The binder covers a surface formed by helices and neighbouring loops on a DUF4296 domain-containing protein from Flavobacterium. The helices present aromatic rings among charged, largely acidic side chains, and the loops add further tyrosines and an aspartate. The binder is a 125-residue nanobody (VHH). All structures and binding effects described here are computed, and none has been measured.

Target sequence, possibly a single domain of the protein: MKLKIVYILLLSFFSCQKNKHIQDNKANINSEEVITINQITTIKDTLAYNIRKKGDRDSYDELFYSMMESTKEESTDSVMVYSKIMAEKYHYEKAYFDYFQALCRKYNISYDYGDYSTLNLSKMDNTAKKKAIYWLNKMIKNNLITKQQYDSIKK

Starting nanobody: EVQLQASGGGFVQPGGSLRLSCAASGYTYGIYALGWFRQAPGKEREFVSAIRWRYSGYTYYADSVKGRFTISRDNSKNTVYLQMNSLRAEDTATYYCAPAQIYGGTVEPQGSNYWGQGTQVTVSS

Computed backbone of the complex, before any changes:
């Protein structure tokens, strides 16, 4: 896997390096490479297995952070796949918010966290909007957001 | 809904230390990271440091504070700390705690409604 590590090394490195490479390059980070992707100590196939078969929250959270920091479209789609599994099959409440965050990123929707009145779905195509509304209603049913928060959203 | 309370500012001489606290209350499920941002009079708000809210405690620092500031988190108290050592006059600012996210190598706020009072840090002789 070749992340956005365009041209240098780093990060600490790969499988054989196994050290605690703490990347401390935040405001100006551009990332890491192969070595820093090994902060996800097991390759994506192992994480995917642990998520699908075990609902393992640590494996899922590792994947979530790795993928959401990427600008690749496939990374956002992967978060949506695995967060849906964790939310619906394994009842991980955080994953409901993760799915919605990834969905918003996919359709270039931004809003202020915790303030659903800043969320505007009207520019989504109808299929995407139905998906967003469906998921928001699941979040209401699971007591993760209130009806008042939902009603404040521009649709 | 999450509420964030920043505290711990004060007056200190150059070279001194302060420790800021950001206490979170309410639901935190949608928080990606908590970050410290600062704004000096007449200047734009700038990123200082952030820490992932769940899973690993991976940390992010602005270049201007690396090696002097340390961010940490206590999950049992839903609190993030910023230990500021070797303070300089240019660290004088109001410091704000806010939800943050990291995208494409850039740390940015997750929302704009968390810039309340902040906590004042003044570094002066």
């Amino acid at each position: 896997m070749k992340l956005k590590i365009v041209y240098i090394l780093l990060l600490s490195f790969f499988s054989c390096q196994k050290n605690k490479h703490i990347q401390d390059n935040k405001a100006n980070i551009n990332s890491e490479e192969v070595i820093t992707i090994n902060q996800i100590t097991t390759i994506k196939d192992t994480l995917a297995y642990n998520i699908r078969k075990k609902g393992d929250r640590d494996s899922y959270d590792e994947l979530f952070y790795s993928m959401m920091e990427s600008t690749k479209e496939e990374s956002t789609d992967s978060v949506m796949v695995y967060s849906k599994i964790m939310a619906e099959k394994y009842h991980y409440e955080k994953a409901y918010f993760d799915y919605f965050q990834a969905l918003c990123r996919k359709y270039n929707i931004s809003y202020d966290y915790g303030d659903y009145s800043t969320l505007n779905l009207s520019k989504m195509d109808n299929t995407a909007k139905k998906k967003a509304i469906y998921w928001l209603n699941k979040m209401i049913k699971n007591n993760l957001i209130t009806k008042q928060q939902y009603d404040s959203i521009k649709k | 809904e999450v509420q964030l309370q920043a505290s711990g500012g004060g007056f200190v001489q150059p070279g001194g230390s302060l420790r800021l606290s950001c206490a979170a209350s309410g639901y935190t499920y949608g928080i990606y990271a908590l970050g410290w941002f600062r704004q000096a009079p007449g200047k734009e708000r700038e990123f200082v440091s952030a820490i992932r809210w769940r899973y690993s405690g991976y940390t992010y620092y602005a270049d201007s504070v690396k090696g002097r500031f340390t961010i940490s988190r206590d999950n049992s108290k839903n609190t993030v700390y910023l230990q500021m050592n070797s303070l300089r006059a240019e660290d004088t600012a109001t410091y704000y705690c806010a939800p943050a996210q990291i995208y494409g190598g850039t740390v940015e706020p997750q929302g704009s409604n968390y810039w309340g009072q902040g906590t004042q840090v003044t570094v002066s002789s």

Residues are numbered sequentially along each chain, not by an antibody scheme. Every substitution is in the binder, and each trial is built on and compared with the best design so far.

The first trial is Y55G, in CDR2. The tyrosine lies against target D58, D61, E62 and Y65 and hydrogen-bonds to E62. Its removal is predicted to improve binding greatly. Glycine only grazes target D61 and Y65, and the nanobody shifts: binder Y27 gains contact with target F97, while binder Y32 lets go of target E69 and binder N113 loses its hydrogen bond to target D115. Despite its contacts, the bulky ring may have held the nanobody in a less favorable position. Y55G is carried forward.

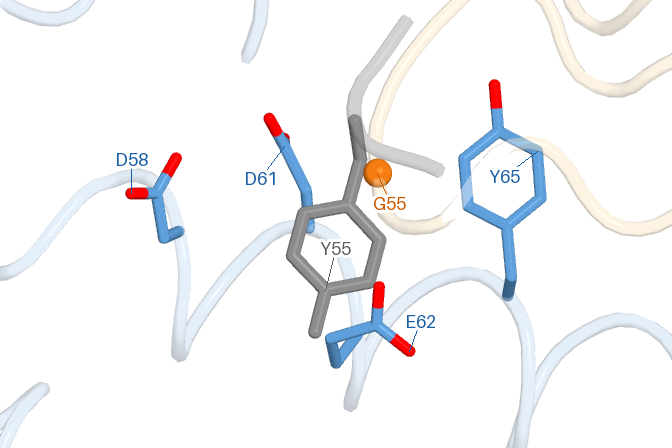
Y55G beside target D58, D61, E62 and Y65, with the old side chain in gray, the new one in orange and target residues in blue. Only one of the repeated predictions is pictured each time, with dashes for its possible hydrogen bonds; only those that persist from model to model count as bonds in the text.

Q110I changes a CDR3 glutamine that rests against target Y113 and forms a backbone-to-backbone hydrogen bond with it. The variant is predicted to bind much worse and is dropped. Isoleucine still touches Y113, but the backbone bond is gone, as is the one from the backbone of binder S112 to target D112. A side chain that branches close to the backbone may disturb the loop shape needed for this pairing.

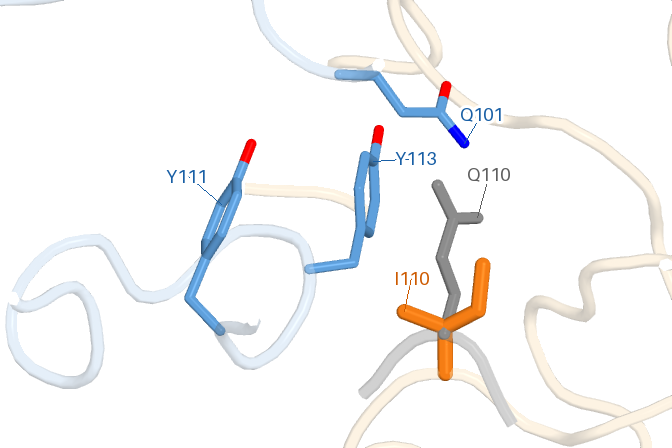
Q110I with target Q101, Y111 and Y113.

G55S places a small polar side chain where glycine makes only glancing contact with target D61 and Y65. This is predicted to impair binding, so glycine stays. Serine settles against Y65, yet like tyrosine it fares worse with more contact. The position may have little room, or the CDR2 turn may need a backbone shape that comes most easily to glycine.

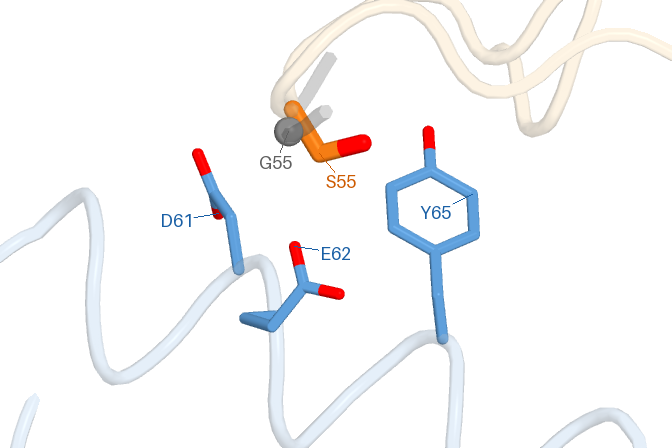
G55S with target D61, E62 and Y65.

R52Y replaces a CDR2 arginine that leans on target Y65 and forms a salt bridge with target E69. Predicted binding is far worse, and arginine is retained. Tyrosine keeps the Y65 contact and hydrogen-bonds to E69, but the nanobody moves and binder W53 loses a backbone hydrogen bond to Y65. A neutral hydroxyl is probably a poor substitute for a positive charge beside this acidic helix.

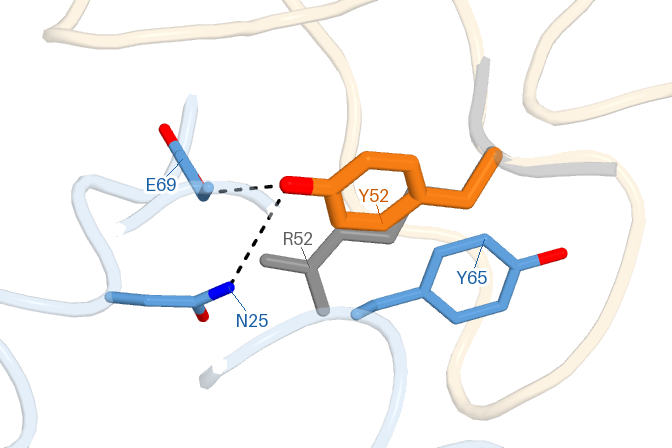
R52Y with target N25, Y65 and E69, the old binder superimposed on the new pose.

I102V shortens a CDR3 side chain that sits against target E69. The design is predicted to bind better. Valine holds the same contact, while binder Y32 recovers its hydrogen bond to E69 and framework Y60 closes against that glutamate, although the backbone bond from binder S112 to target D112 is lost. Trimming a methyl group plausibly lets the neighbours gather around E69. I102V joins Y55G in the best design so far.

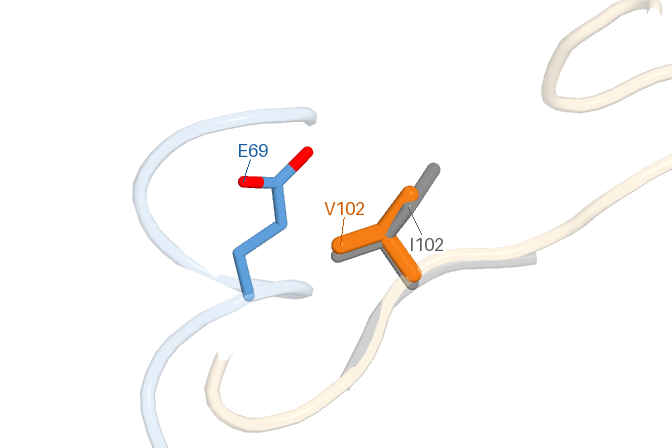
I102V next to target E69.

V102N swaps that valine, still in contact with target E69, for a polar amide. The substitution is predicted to impair binding and is not kept. Asparagine also touches E69, and backbone hydrogen bonds appear from binder Y27 to target Y113 and from binder S112 to target D112. The contacts do not explain the decline, though a compact nonpolar group may suit this spot better than either an amide or the longer isoleucine.

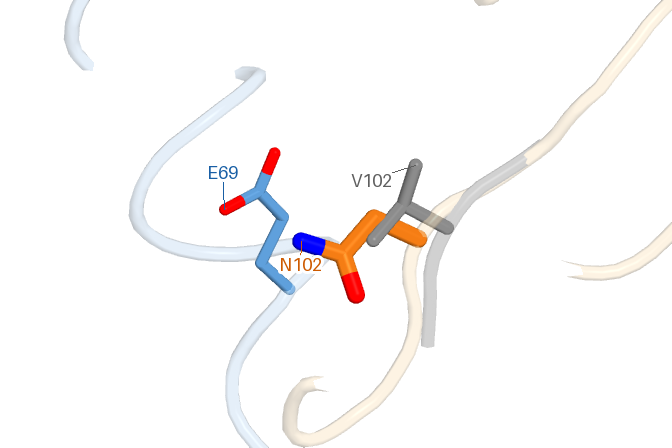
V102N next to target E69.

Q110P alters the glutamine whose backbone pairs with target Y113. The outcome is much worse predicted binding, and the variant is discarded. Proline loses Y113 and merely brushes target D112. The nanobody shifts and binder S112 gives up its hydrogen bond to D112, while the backbones of binder Y27 and G111 bond to Y113 and D112, respectively. Proline has no backbone NH and restricts the chain, so, like isoleucine, it probably cannot support the original pairing.

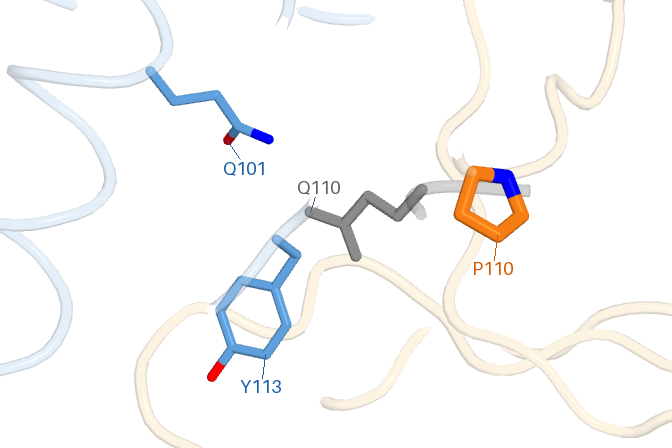
Q110P with target Q101 and Y113.

Q110I is then tried with V102 in place, where the glutamine still touches and bonds to target Y113. Here too it is predicted to bind far worse, and Q110 remains. Isoleucine lacks the backbone bond and scarcely reaches target Y111 and Y113. New salt bridges, from binder R52 to target E62 and binder R54 to target D61, do not compensate. Every replacement at 110 loses the same backbone pairing, which makes it the likely cause.

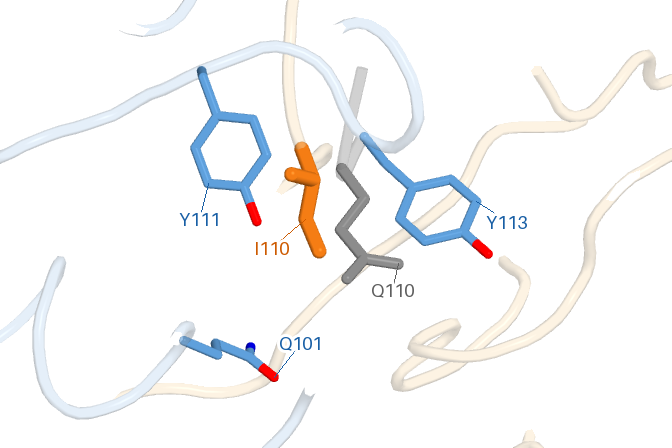
Q110I in the V102 background, with target Q101, Y111 and Y113.

Y103R exchanges a CDR3 tyrosine that lies against target T71 and R105. Predicted binding is about the same, and the tyrosine stays. Arginine loses those contacts and brings its positive charge close to that of R105. The indifference suggests that the ring contributes little, and that the charges may be exposed enough for water to screen them.

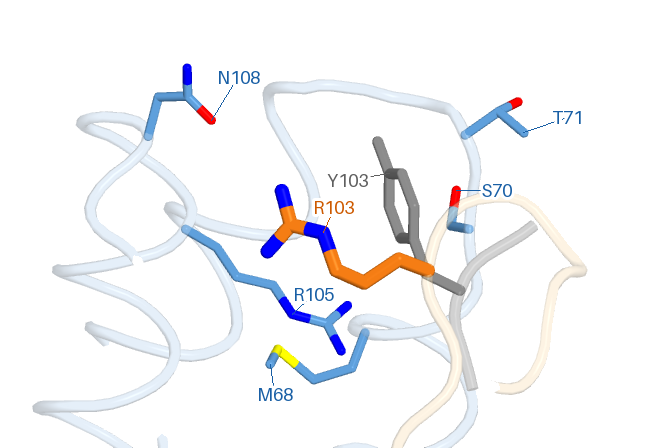
Y103R with target residues including T71 and R105.

Y32H is in CDR1, where the tyrosine contacts target F64, Y65, M68 and E69, hydrogen-bonding to E69 and, through its backbone, to Y65. The substitution leaves predicted binding essentially unchanged and is not adopted. Histidine gives up F64 and M68 but preserves the contacts and hydrogen bonds with Y65 and E69, and the backbone of binder G30 gains a bond to target Q101. A smaller polar ring appears able to do the essential work.

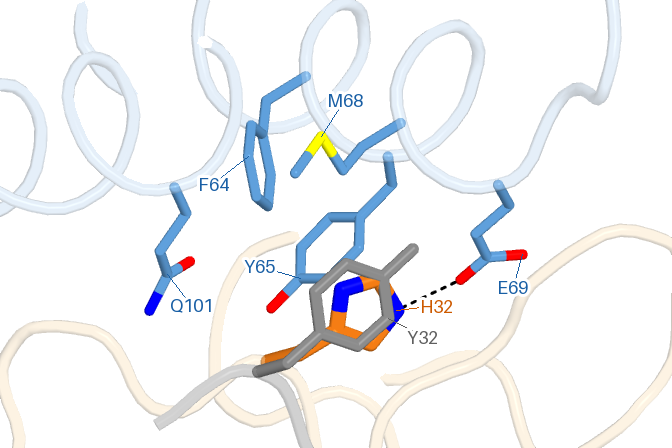
Y32H with target F64, Y65, M68, E69 and Q101.

Y114G removes a tyrosine at the end of CDR3 that rests on target Y113 and hydrogen-bonds to its backbone. Without it, the nanobody is predicted to bind worse, so the tyrosine is kept. Glycine makes no lasting contact with the target. A regained backbone bond from binder S112 to target D112 apparently cannot make up for the missing ring and hydroxyl.

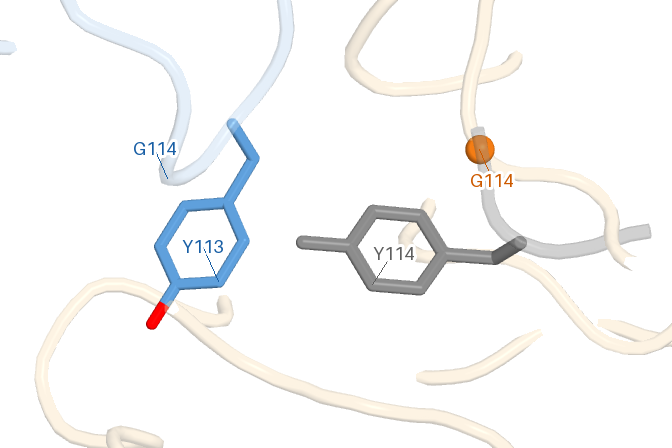
Y114G with target Y113 and G114.

Y114R puts a long, charged side chain in place of the same tyrosine against target Y113. It is also predicted to impair binding and is set aside. Arginine finds no steady partner, although binder T28 bonds through its backbone to Y113 and binder R54 gains contact with target F64 and a salt bridge to D61. Together with the glycine result, this suggests that the position needs tyrosine's particular fit and that size alone is not enough.

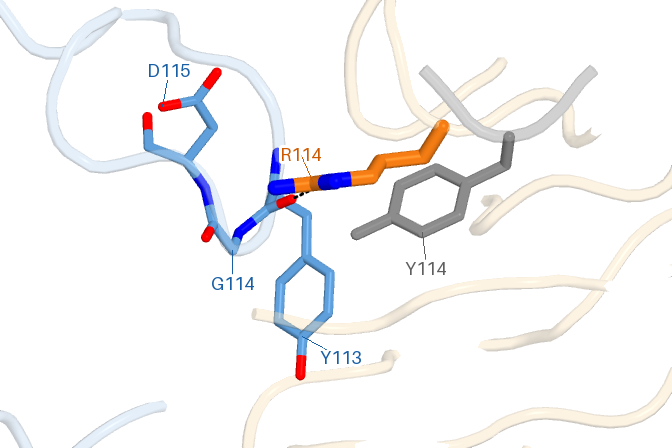
Y114R with target Y113, G114 and D115.

S112Y enlarges a CDR3 serine that hydrogen-bonds to target D112. There is no appreciable change in predicted binding, and serine remains. The nanobody shifts, and the tyrosine lies against D112 without the hydrogen bond. The added surface may offset that loss, or the bond may be worth little.

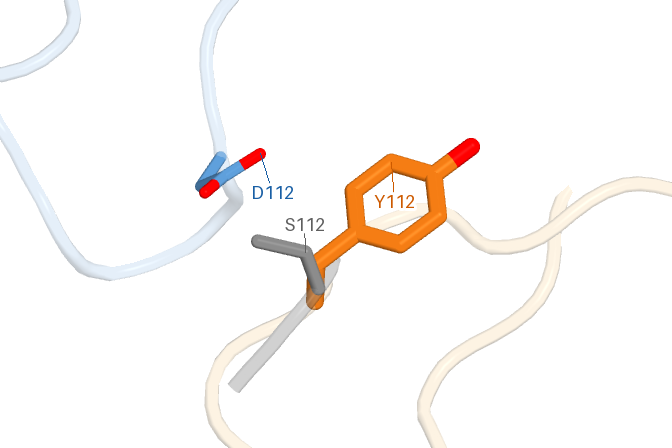
S112Y next to target D112.

G104N adds a side chain to a CDR3 glycine whose backbone hydrogen-bonds to the backbone of target E69. It is predicted to improve binding. Asparagine has no persistent contact with the target, so the contacts do not account for the gain. An effect on the shape or flexibility of CDR3 is possible. G104N is carried forward with Y55G and I102V.

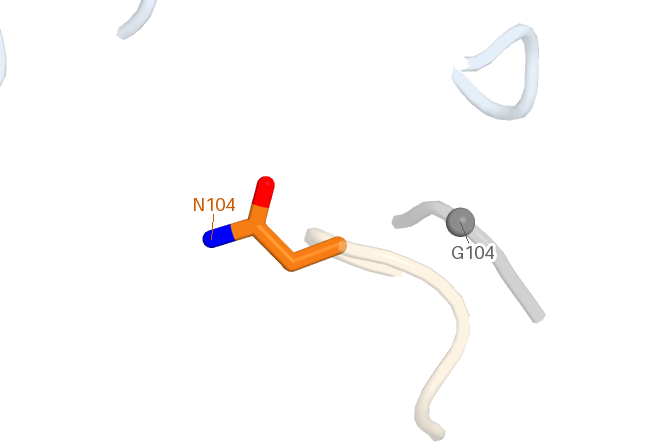
G104N, with the old binder superimposed on the new pose and no target residue near enough to be drawn.

G30I introduces a branched hydrophobic group into CDR1, where glycine only skims target F97 and Y113. The variant is predicted to bind much worse and is not taken further. Isoleucine meets both rings, but binder I31 and P99 lose contact with Y113, and binder Y29 loses its backbone hydrogen bond to it. Binder R54 picks up contacts with target D61, F64 and Y65. The new bulk probably wedges Y113 away from its established partners.

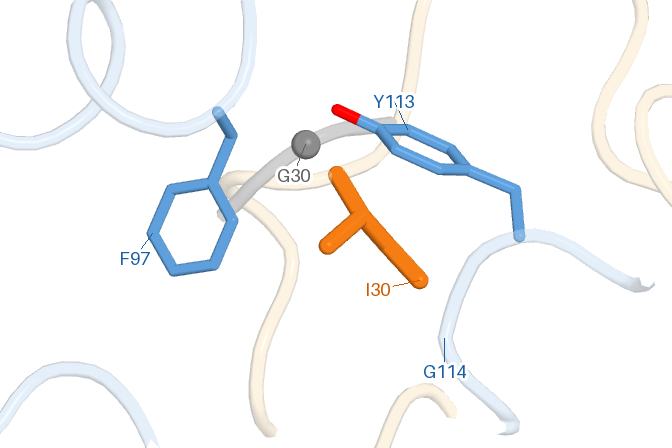
G30I with target F97, Y113 and G114.

Y32Q replaces the CDR1 tyrosine that now touches target F64, Y65 and E69 and hydrogen-bonds to the latter two. A large loss of binding is predicted, and Y32 stays. Glutamine keeps F64 and the backbone bond to Y65, but leaves E69 and bonds to target Q101 instead. Binder Y29 and V102 lose backbone bonds to target Y113 and R105, respectively, and binder Q110 no longer nestles against Y113. Since histidine is tolerated, what likely matters is a ring that lies against Y65 and bonds to E69.

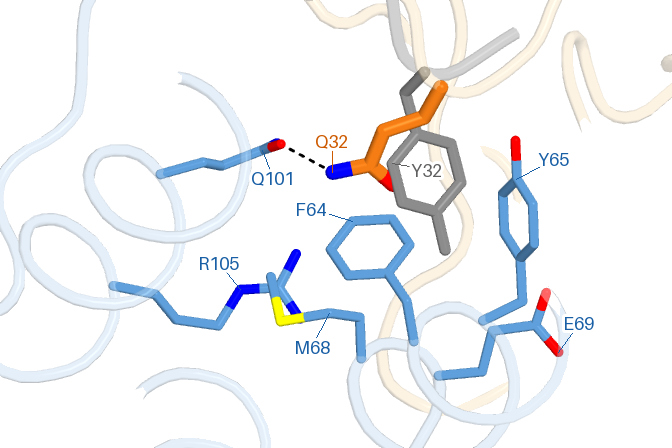
Y32Q with target residues including F64, Y65, E69 and Q101.

The best design overall carries Y55G, I102V and G104N. It is predicted to bind far better than the starting nanobody, and its interface is modelled with confidence.

Final nanobody: EVQLQASGGGFVQPGGSLRLSCAASGYTYGIYALGWFRQAPGKEREFVSAIRWRGSGYTYYADSVKGRFTISRDNSKNTVYLQMNSLRAEDTATYYCAPAQVYNGTVEPQGSNYWGQGTQVTVSS

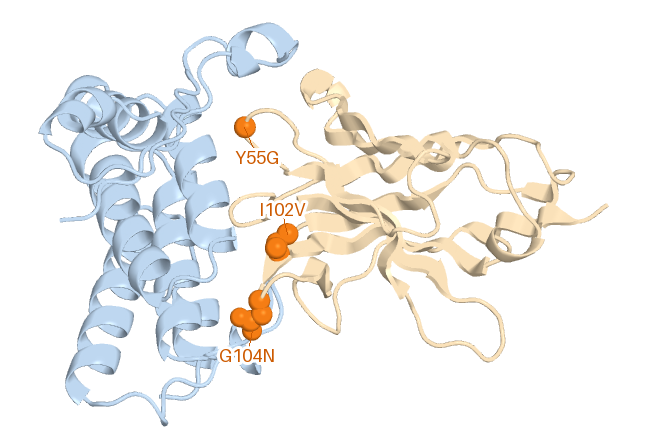
The final complex, with the target in pale blue, the binder in pale orange and the side chains that differ from the start as orange spheres.

The predictions favor a binder that holds both the helix bearing target Y65 and E69 and the loop bearing target Y113. At the helix, they favor arginine at binder 52 for a salt bridge to E69, a hydrogen-bonding ring such as tyrosine or histidine at 32, and a compact valine at 102. At the loop, they favor glutamine at binder 110, with its backbone paired to Y113, and tyrosine at 114. Binder I31 and P99 also contact Y113, and binder Y27 and Y29 cover target F97, though these positions are untested.

Glycine is preferred at binder 30 and 55, and asparagine at 104 for reasons that remain unclear, while 103 and 112 tolerate the substitutions tried. The changes predicted to be costly are adding bulk at 30 or 55, losing the charge at 52, losing the ring at 32 or 114, lengthening 102 or making it polar, and placing isoleucine or proline at 110.